# Fitting an antibody to a charged protein surface

How does a binder grip a surface where lysines and carboxylates are mixed in with aromatic rings and prolines? Charged groups are costly to pull out of water unless they find partners, while their nonpolar neighbors favor being covered. That was the problem posed by this site on a (2Fe-2S)-binding protein from Rhodococcus. All structures and binding effects described here were inferred by computation, not observed in experiments.

Target sequence: MTKVTYHLPDGTSARIDVEPGETLMNAALRNNLPGIVAECGGSCACATCHVHLPKKYSYCFTPPTDEETDLIAYLDAADDESRLSCQLVVDDSDNEIHIRVADSR

Starting antibody Fv: VH: EVQLVESGGGLVQPGGSLRLSCAASGFTSSDILMHWVRQAPGKGLEWVAYIHTGFGKKYYADSVKGRFTISADTSKNTAYLQMNSLRAEDTAVYYCARLFYDDDDPLSSAVDFQYWGQGTLVTVSS VL: DIQMTQSPSSLSASVGDRVTITCRASQSIKKALAWYQQKPGKAPKLLIYSADTLQSGVPSRFSGSRSGTDFTLTISSLQPEDFATYYCQQDWKLPLTFGQGTKVEIK

Co-folded model of the target and the binder:
Amino acid sequence: MTKVTYHLPDGTSARIDVEPGETLMNAALRNNLPGIVAECGGSCACATCHVHLPKKYSYCFTPPTDEETDLIAYLDAADDESRLSCQLVVDDSDNEIHIRVADSR
Amino acid sequence: EVQLVESGGGLVQPGGSLRLSCAASGFTSSDILMHWVRQAPGKGLEWVAYIHTGFGKKYYADSVKGRFTISADTSKNTAYLQMNSLRAEDTAVYYCARLFYDDDDPLSSAVDFQYWGQGTLVTVSS
Amino acid sequence: DIQMTQSPSSLSASVGDRVTITCRASQSIKKALAWYQQKPGKAPKLLIYSADTLQSGVPSRFSGSRSGTDFTLTISSLQPEDFATYYCQQDWKLPLTFGQGTKVEIK
């Protein structure tokens, strides 16, 4: 299991054991993380799907598709670390990662 | 203080093999995150390969896929590039390079290739 | 793969000149663009990352900017030590790709 720490916009964090093959969005939703469930309802086209993935982890996931890249282009808060958490799938590993949940769309 | 030192370059015939090493020091993380970038004489920079030991991820440029293998020995803090079936177009200075990030700050913003080794020359010639 | 088209391939300028080098990405890369300086016989040196953020220790005469997929490196007042080849590089996704380089010669 991969341990993922979600750093929320209010400065709090939550650490979740993410199952192999599970997206970072779905893991957050099933654990009722604040700020994610209230906005998105599981849609990957909203701000709660948008996270900032530190570059040291960037290439540990499938690269963004052209579709993901285009969706990120709509987000005012987007930067060079922006990913959609619905696209971030963990492997069966014993690793720990940290991500920052985006503050806005 | 961070240092990257490449070694293992030399002259090799087409079809031959060579193993490059990139010894790293000054990092506090036990994981190795390393890129290889090459530069043919008088030419531009070309990305070659990447390894992340923590996630077991390895990636290669199409030009070397199937011929080159990236690996690492975390106990020696050293990354390797095994180059097989070498061709004349593989002649280049090979650099190892790495992003900067603060190992103690799990959210630190990464800086692109701040750390480069000195390069090691590989010449593939009959 | 993301193609990085860099121009010009070379230029000559005098000390004190304003120099502009451009780089275009073949698709959106947001701000995932770095600029490097390379002097003969040396490894590249990072100047700018995230399109417009100056690396520590780099003189303030260097700056970067972005307009969509067009990126610019500017040297506001060229100095003799700025003789080098300059490369842009995207880090949005693998394979990482570089521009072809711009050789800056000082008269």

HC and LC mark the antibody's heavy and light chains, each numbered sequentially. Every trial was compared with the parent, meaning the best design up to that point.

## The light-chain edge and the heavy-chain loops

Trial 1 combined LC Lys30→Trp with LC Leu94→Ala and ranked higher than the starting design. The lysine in CDR-L1 had rested against target Ile72 and Ala78, whereas the tryptophan also spread over Thr69, Ala73, Asp79 and Asp80. LC Ala94 gave up the leucine's contact with target Tyr59 and only grazed Pro63. Broader coverage by the indole ring was a plausible source of the gain, although neither swap was tested alone. Both were carried forward.

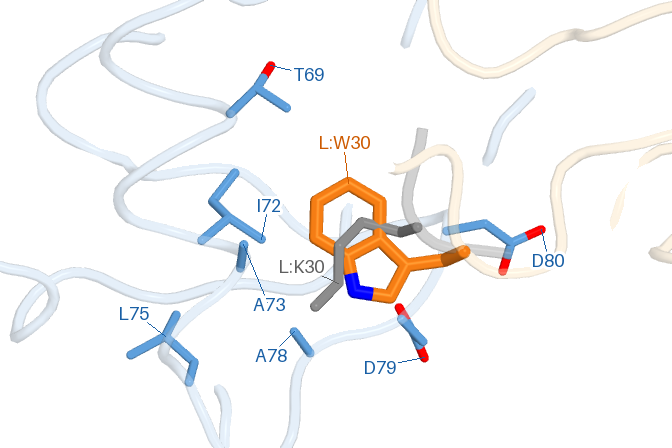
LC Lys30→Trp, with the old side chain gray, the new one orange and target residues blue, including Thr69, Ile72, Ala73, Ala78, Asp79 and Asp80. Here and below, any dashes link polar atoms that lie close in one sampled model; the text follows the consensus of the predictions, so the two can differ.

In trial 2, HC Lys57→Leu with HC Leu99→Val was predicted to be harmful. HC Leu57 lay against target Cys60 and Phe61 but could not replace the lysine's salt bridge to target Asp91. The shorter HC Val99 lost the leucine's contact with target Lys55. Either loss could have mattered, and the parent was kept.

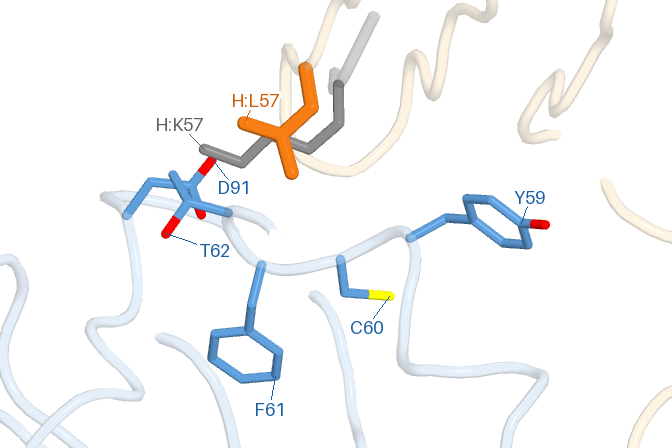
HC Lys57→Leu beside target Tyr59, Cys60, Phe61, Thr62 and Asp91.

Trial 3, HC Asp102→Trp, was predicted to be harmless, ranking about level with the parent. Both residues hydrogen-bonded to target Lys56 through their backbone, which probably explained why such different side chains were tolerated at this CDR-H3 position. The swap was not adopted.

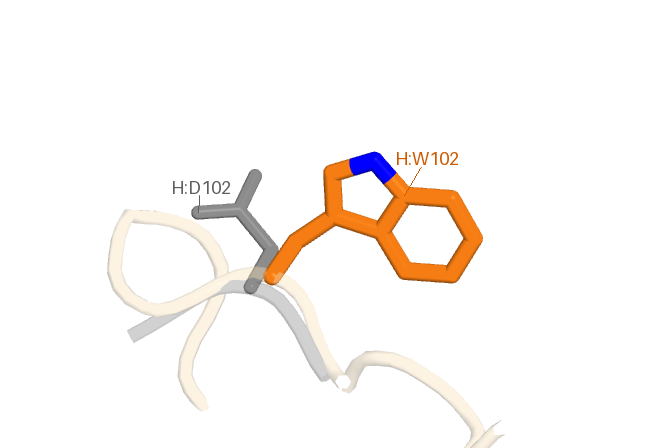
HC Asp102→Trp, with no target residue close enough to be drawn.

HC Tyr50→Phe and HC Gly54→Leu came together in trial 4, which ranked far lower. The ring at HC 50 still met target Tyr59, and HC Leu54 kept the backbone hydrogen bond to target Asn95 while adding some packing there. Elsewhere, HC Asp102 and Ser108 lost their hydrogen bonds to target Lys56. Replacing a flexible glycine may have strained CDR-H2 and shifted the fit, but the missing tyrosine hydroxyl could also have contributed. Both swaps were dropped.

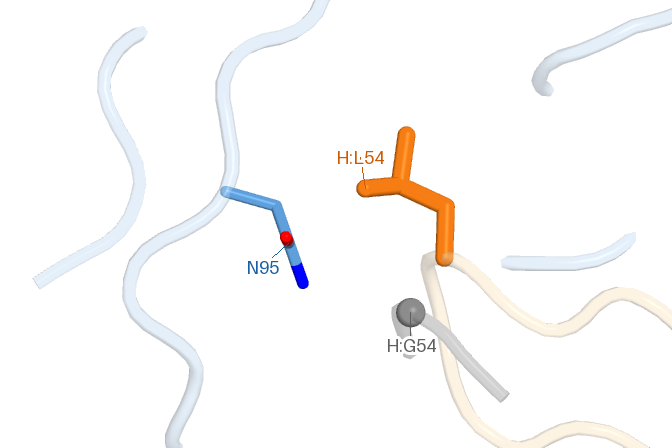
HC Gly54→Leu next to target Asn95.

## Around target Lys56, Tyr59 and Cys60

With HC Leu33→Tyr, trial 5 ranked lower and left the parent in place. Leucine and tyrosine each sat against target Tyr59, so the contacts did not explain the difference.

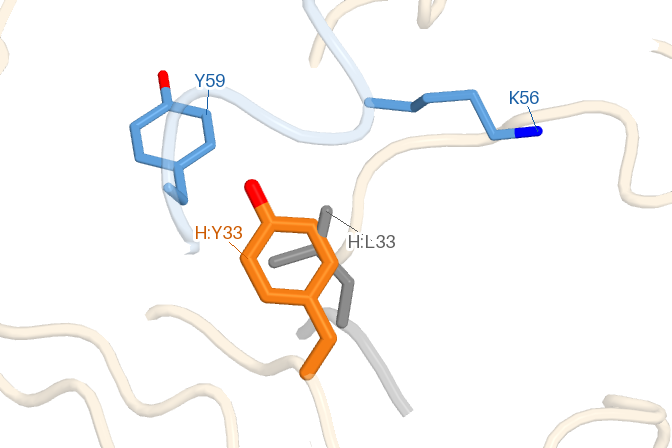
HC Leu33→Tyr near target Lys56 and Tyr59.

Trial 6 paired HC His52→Arg with HC Tyr101→Phe and was predicted to be helpful. The histidine had leaned on target Tyr59. Arginine kept that contact, reached Cys60 and hydrogen-bonded to the backbone of target Lys56, while HC Phe101 touched Lys56 as the tyrosine had. Arginine seemed suited to this spot because its long stem can pack while its tip donates a hydrogen bond. The credit nevertheless belonged to the pair, and both entered the parent.

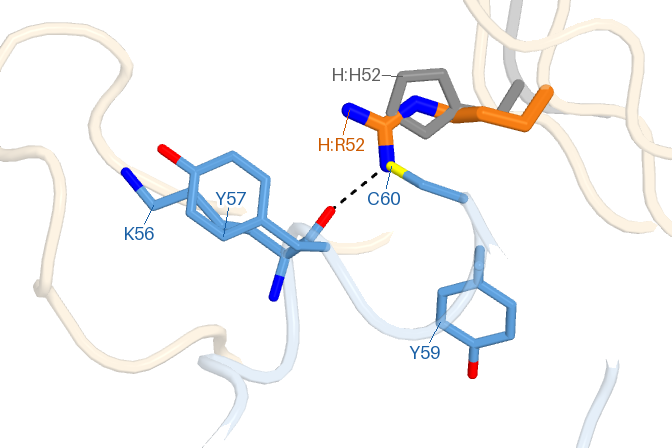
HC His52→Arg among target Lys56, Tyr57, Tyr59 and Cys60.

The ranking hardly moved with HC Gly56→Ser in trial 7. Glycine had made no lasting contact, and serine merely brushed target Asp91, apparently too lightly to matter. Glycine stayed.

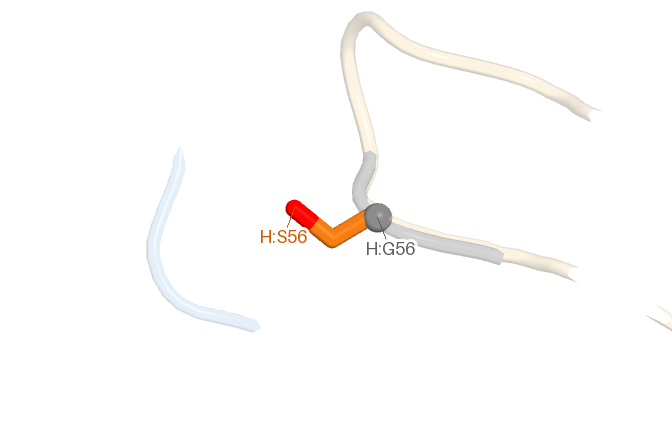
HC Gly56→Ser, with no target residue near enough to be shown.

Trial 8 introduced HC Lys57→Asn and LC Trp92→Ser, a combination predicted to be very harmful. Asparagine hydrogen-bonded to the backbone of target Tyr59 and Cys60, but the salt bridge to target Asp91 disappeared. In CDR-L3, serine made no steady contact where tryptophan had covered target Pro64, Thr69, Ile72 and Asp80. The salt bridge from HC Asp112 to target Lys55 also went. The new hydrogen bonds apparently could not repay these losses, and neither swap was kept.

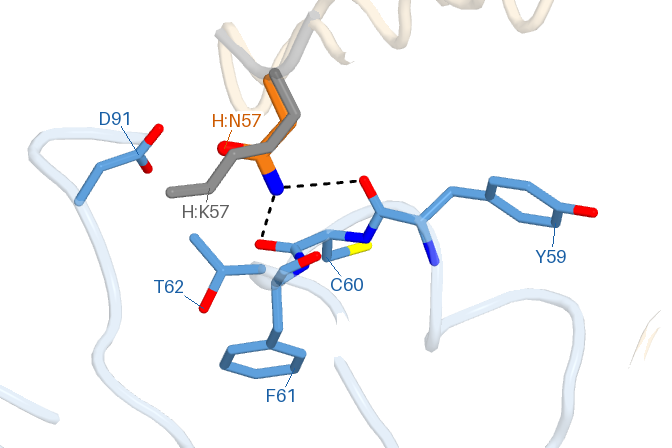
HC Lys57→Asn with target Tyr59, Cys60, Phe61, Thr62 and Asp91.

HC Lys57→Pro plus HC Ala110→Val ranked far lower in trial 9 and was discarded. Valine added contact with target Lys56, but proline forfeited the salt bridge to target Asp91 and only skimmed Tyr59 and Cys60. Nearby, HC Gly54 lost its hydrogen bond to target Asn95, and HC Phe55 came away from target Cys60 and Ile97. That pattern suggested that proline's constrained backbone had disturbed CDR-H2.

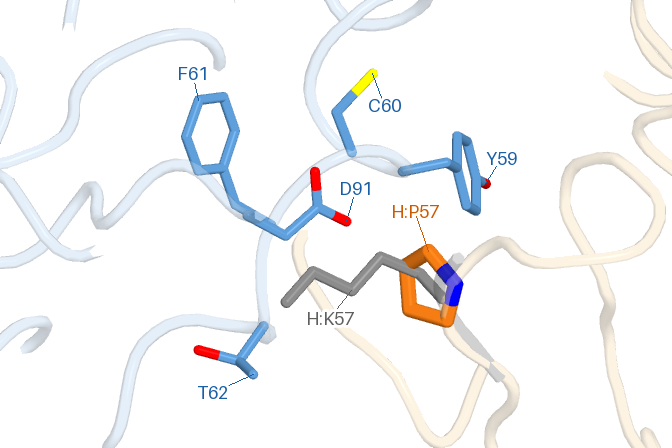
HC Lys57→Pro alongside target Tyr59, Cys60, Phe61, Thr62 and Asp91.

## Target Lys55 and the CDR-H2 patch

In trial 10, HC Arg52→Asp and HC Ala110→Tyr together ranked lower. The short aspartate scarcely reached target Tyr59 and Cys60 and could not donate arginine's hydrogen bond to the Lys56 backbone. HC Tyr110 still touched target Lys55, but that lysine lost its salt bridge to HC Asp112 and its packing with HC Leu99 and LC Asp91, perhaps through crowding by the ring. The parent stood.

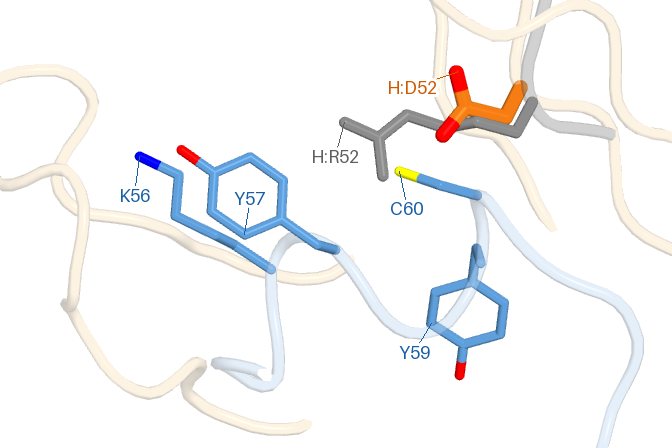
HC Arg52→Asp near target Lys56, Tyr57, Tyr59 and Cys60.

Trial 11, HC Phe101→Tyr with LC Asp91→Glu, was predicted to be harmful. The restored tyrosine kept the contact with target Lys56. LC Asp91 had both packed against target Lys55 and formed a salt bridge with it, whereas glutamate made only glancing contact. The extra methylene may have misplaced an otherwise suitable charge, though the two swaps were not separated. Neither was retained.

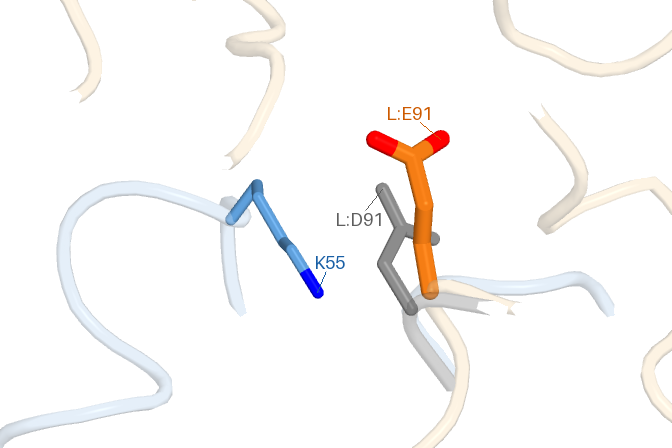
LC Asp91→Glu beside target Lys55.

HC Phe55→Trp and LC Lys31→Tyr ranked lower in trial 12 and were set aside. Tryptophan kept the phenylalanine's contacts with target Cys60, Asn95 and Ile97 and added Phe61, but HC Arg52 lost its hydrogen bond to the target Lys56 backbone. LC 31 only grazed target Asp80 with either side chain. The larger ring at HC 55 may have gained its packing at a neighbor's expense.

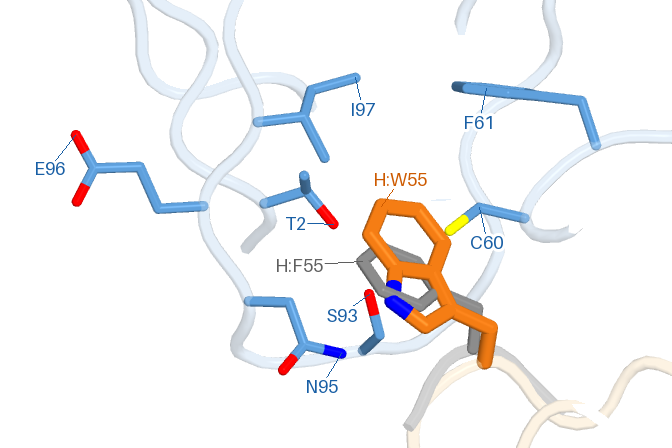
HC Phe55→Trp among target residues including Cys60, Phe61, Ser93, Asn95 and Ile97.

## CDR-L3 against target Thr69 and Asp80

Trial 13 made the single swap LC Trp92→Tyr, which ranked higher and joined the parent. Tyrosine stayed against target Thr69 and Asp80 but gave up Pro64 and Ile72, and some contacts elsewhere faded too. The contacts therefore offered no clear reason for the gain, although a smaller ring might have fitted with less strain.

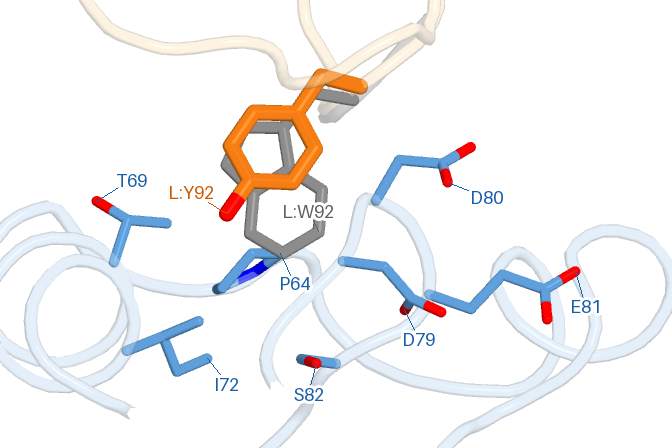
LC Trp92→Tyr with target residues including Pro64, Thr69, Ile72 and Asp80.

LC Tyr92→Ser, in trial 14, was predicted to be harmful, so tyrosine remained. Serine lost the packing against target Thr69 and Asp80, and a hydrogen bond from LC Lys93 to target Thr69 apparently did not compensate. Read alongside trials 8 and 13, this suggested that the position needed enough bulk to reach the target, with tyrosine a better fit than tryptophan.

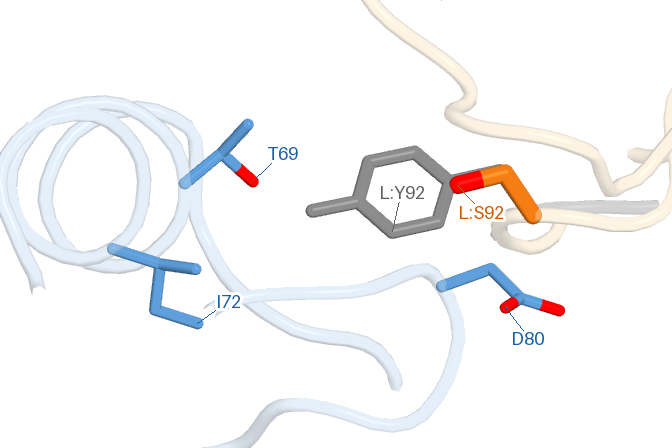
LC Tyr92→Ser near target Thr69, Ile72 and Asp80.

## The surroundings of target Tyr59 and Asp80

Trial 15 brought in HC Leu33→His and HC Leu99→Pro and ranked lower. Histidine preserved the contact with target Tyr59, while proline lost the leucine's light touch on target Lys55 and Tyr59. The salt bridge between HC Asp112 and target Lys55 also broke, possibly because proline reshaped the base of CDR-H3. The pair was not carried forward.

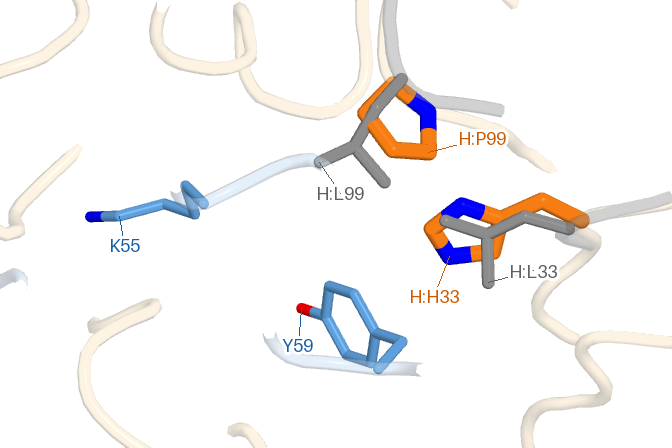
HC Leu33→His and HC Leu99→Pro with target Lys55 and Tyr59.

For HC His35→Leu in trial 16, the predicted effect was harmful. Histidine had lain against target Tyr59, but leucine found no steady partner. Although LC Leu96 picked up contact with that tyrosine, HC Arg52 lost its hydrogen bond to target Lys56, and HC Ala110 left target Lys55. The histidine, which was kept, seemed to help seat this whole region.

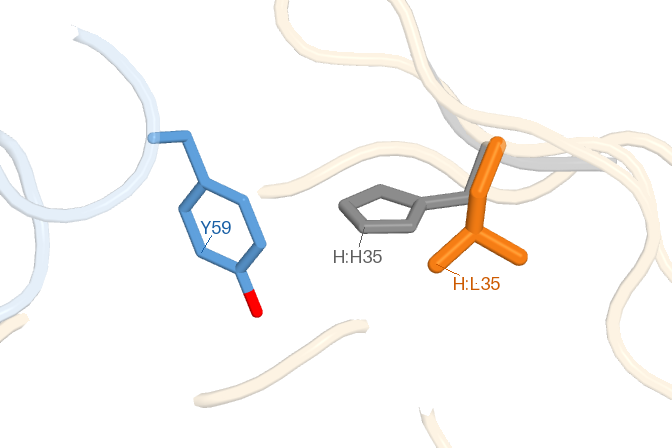
HC His35→Leu next to target Tyr59.

In trial 17, HC Thr53→Ser with LC Ala32→Ser was predicted to be harmless but brought no gain. Neither residue at HC 53 made steady contact. LC Ser32 replaced alanine's packing against target Asp80 with a hydrogen bond, perhaps an even trade given the cost of taking both polar groups out of water. The parent was unchanged.

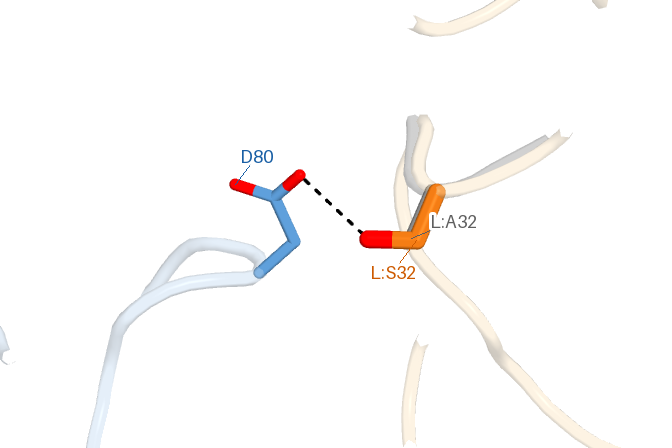
LC Ala32→Ser beside target Asp80.

## The whole interface

The best design came from trial 13 and ranked far higher than the start, with a confidently predicted interface. It carried HC His52→Arg, HC Tyr101→Phe, LC Lys30→Trp, LC Trp92→Tyr and LC Leu94→Ala.

Final sequence: VH: EVQLVESGGGLVQPGGSLRLSCAASGFTSSDILMHWVRQAPGKGLEWVAYIRTGFGKKYYADSVKGRFTISADTSKNTAYLQMNSLRAEDTAVYYCARLFFDDDDPLSSAVDFQYWGQGTLVTVSS VL: DIQMTQSPSSLSASVGDRVTITCRASQSIWKALAWYQQKPGKAPKLLIYSADTLQSGVPSRFSGSRSGTDFTLTISSLQPEDFATYYCQQDYKAPLTFGQGTKVEIK

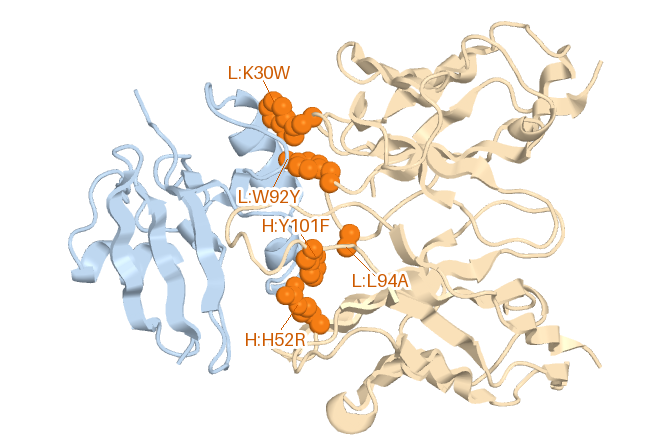
The final complex, with the target pale blue, the binder pale orange and the side chains that differ from the start as orange spheres.

On the light chain, the predictions favored aromatic cover for the target surface from Thr69 to Asp80. Tyrosine at LC 92 was the only gain traced to a single swap, while tryptophan at LC 30 arrived as part of a pair.

Around target Lys56, Tyr59 and Cys60, they favored a long hydrogen-bond donor at HC 52, accompanied by HC Leu33 and His35 and aromatic rings at HC 50, 55 and 101. They also favored well-placed opposite charges: HC Lys57 facing target Asp91, and LC Asp91 and HC Asp112 facing target Lys55. HC 53, 56 and 102 and LC 32 tolerated the swaps tried.

The predictions argued most directly against serine at LC 92, tyrosine at HC 33 and leucine at HC 35. Paired swaps also cautioned against giving up those salt bridges, putting proline at HC 57 or 99, and adding bulk at HC 54, 55 or 110.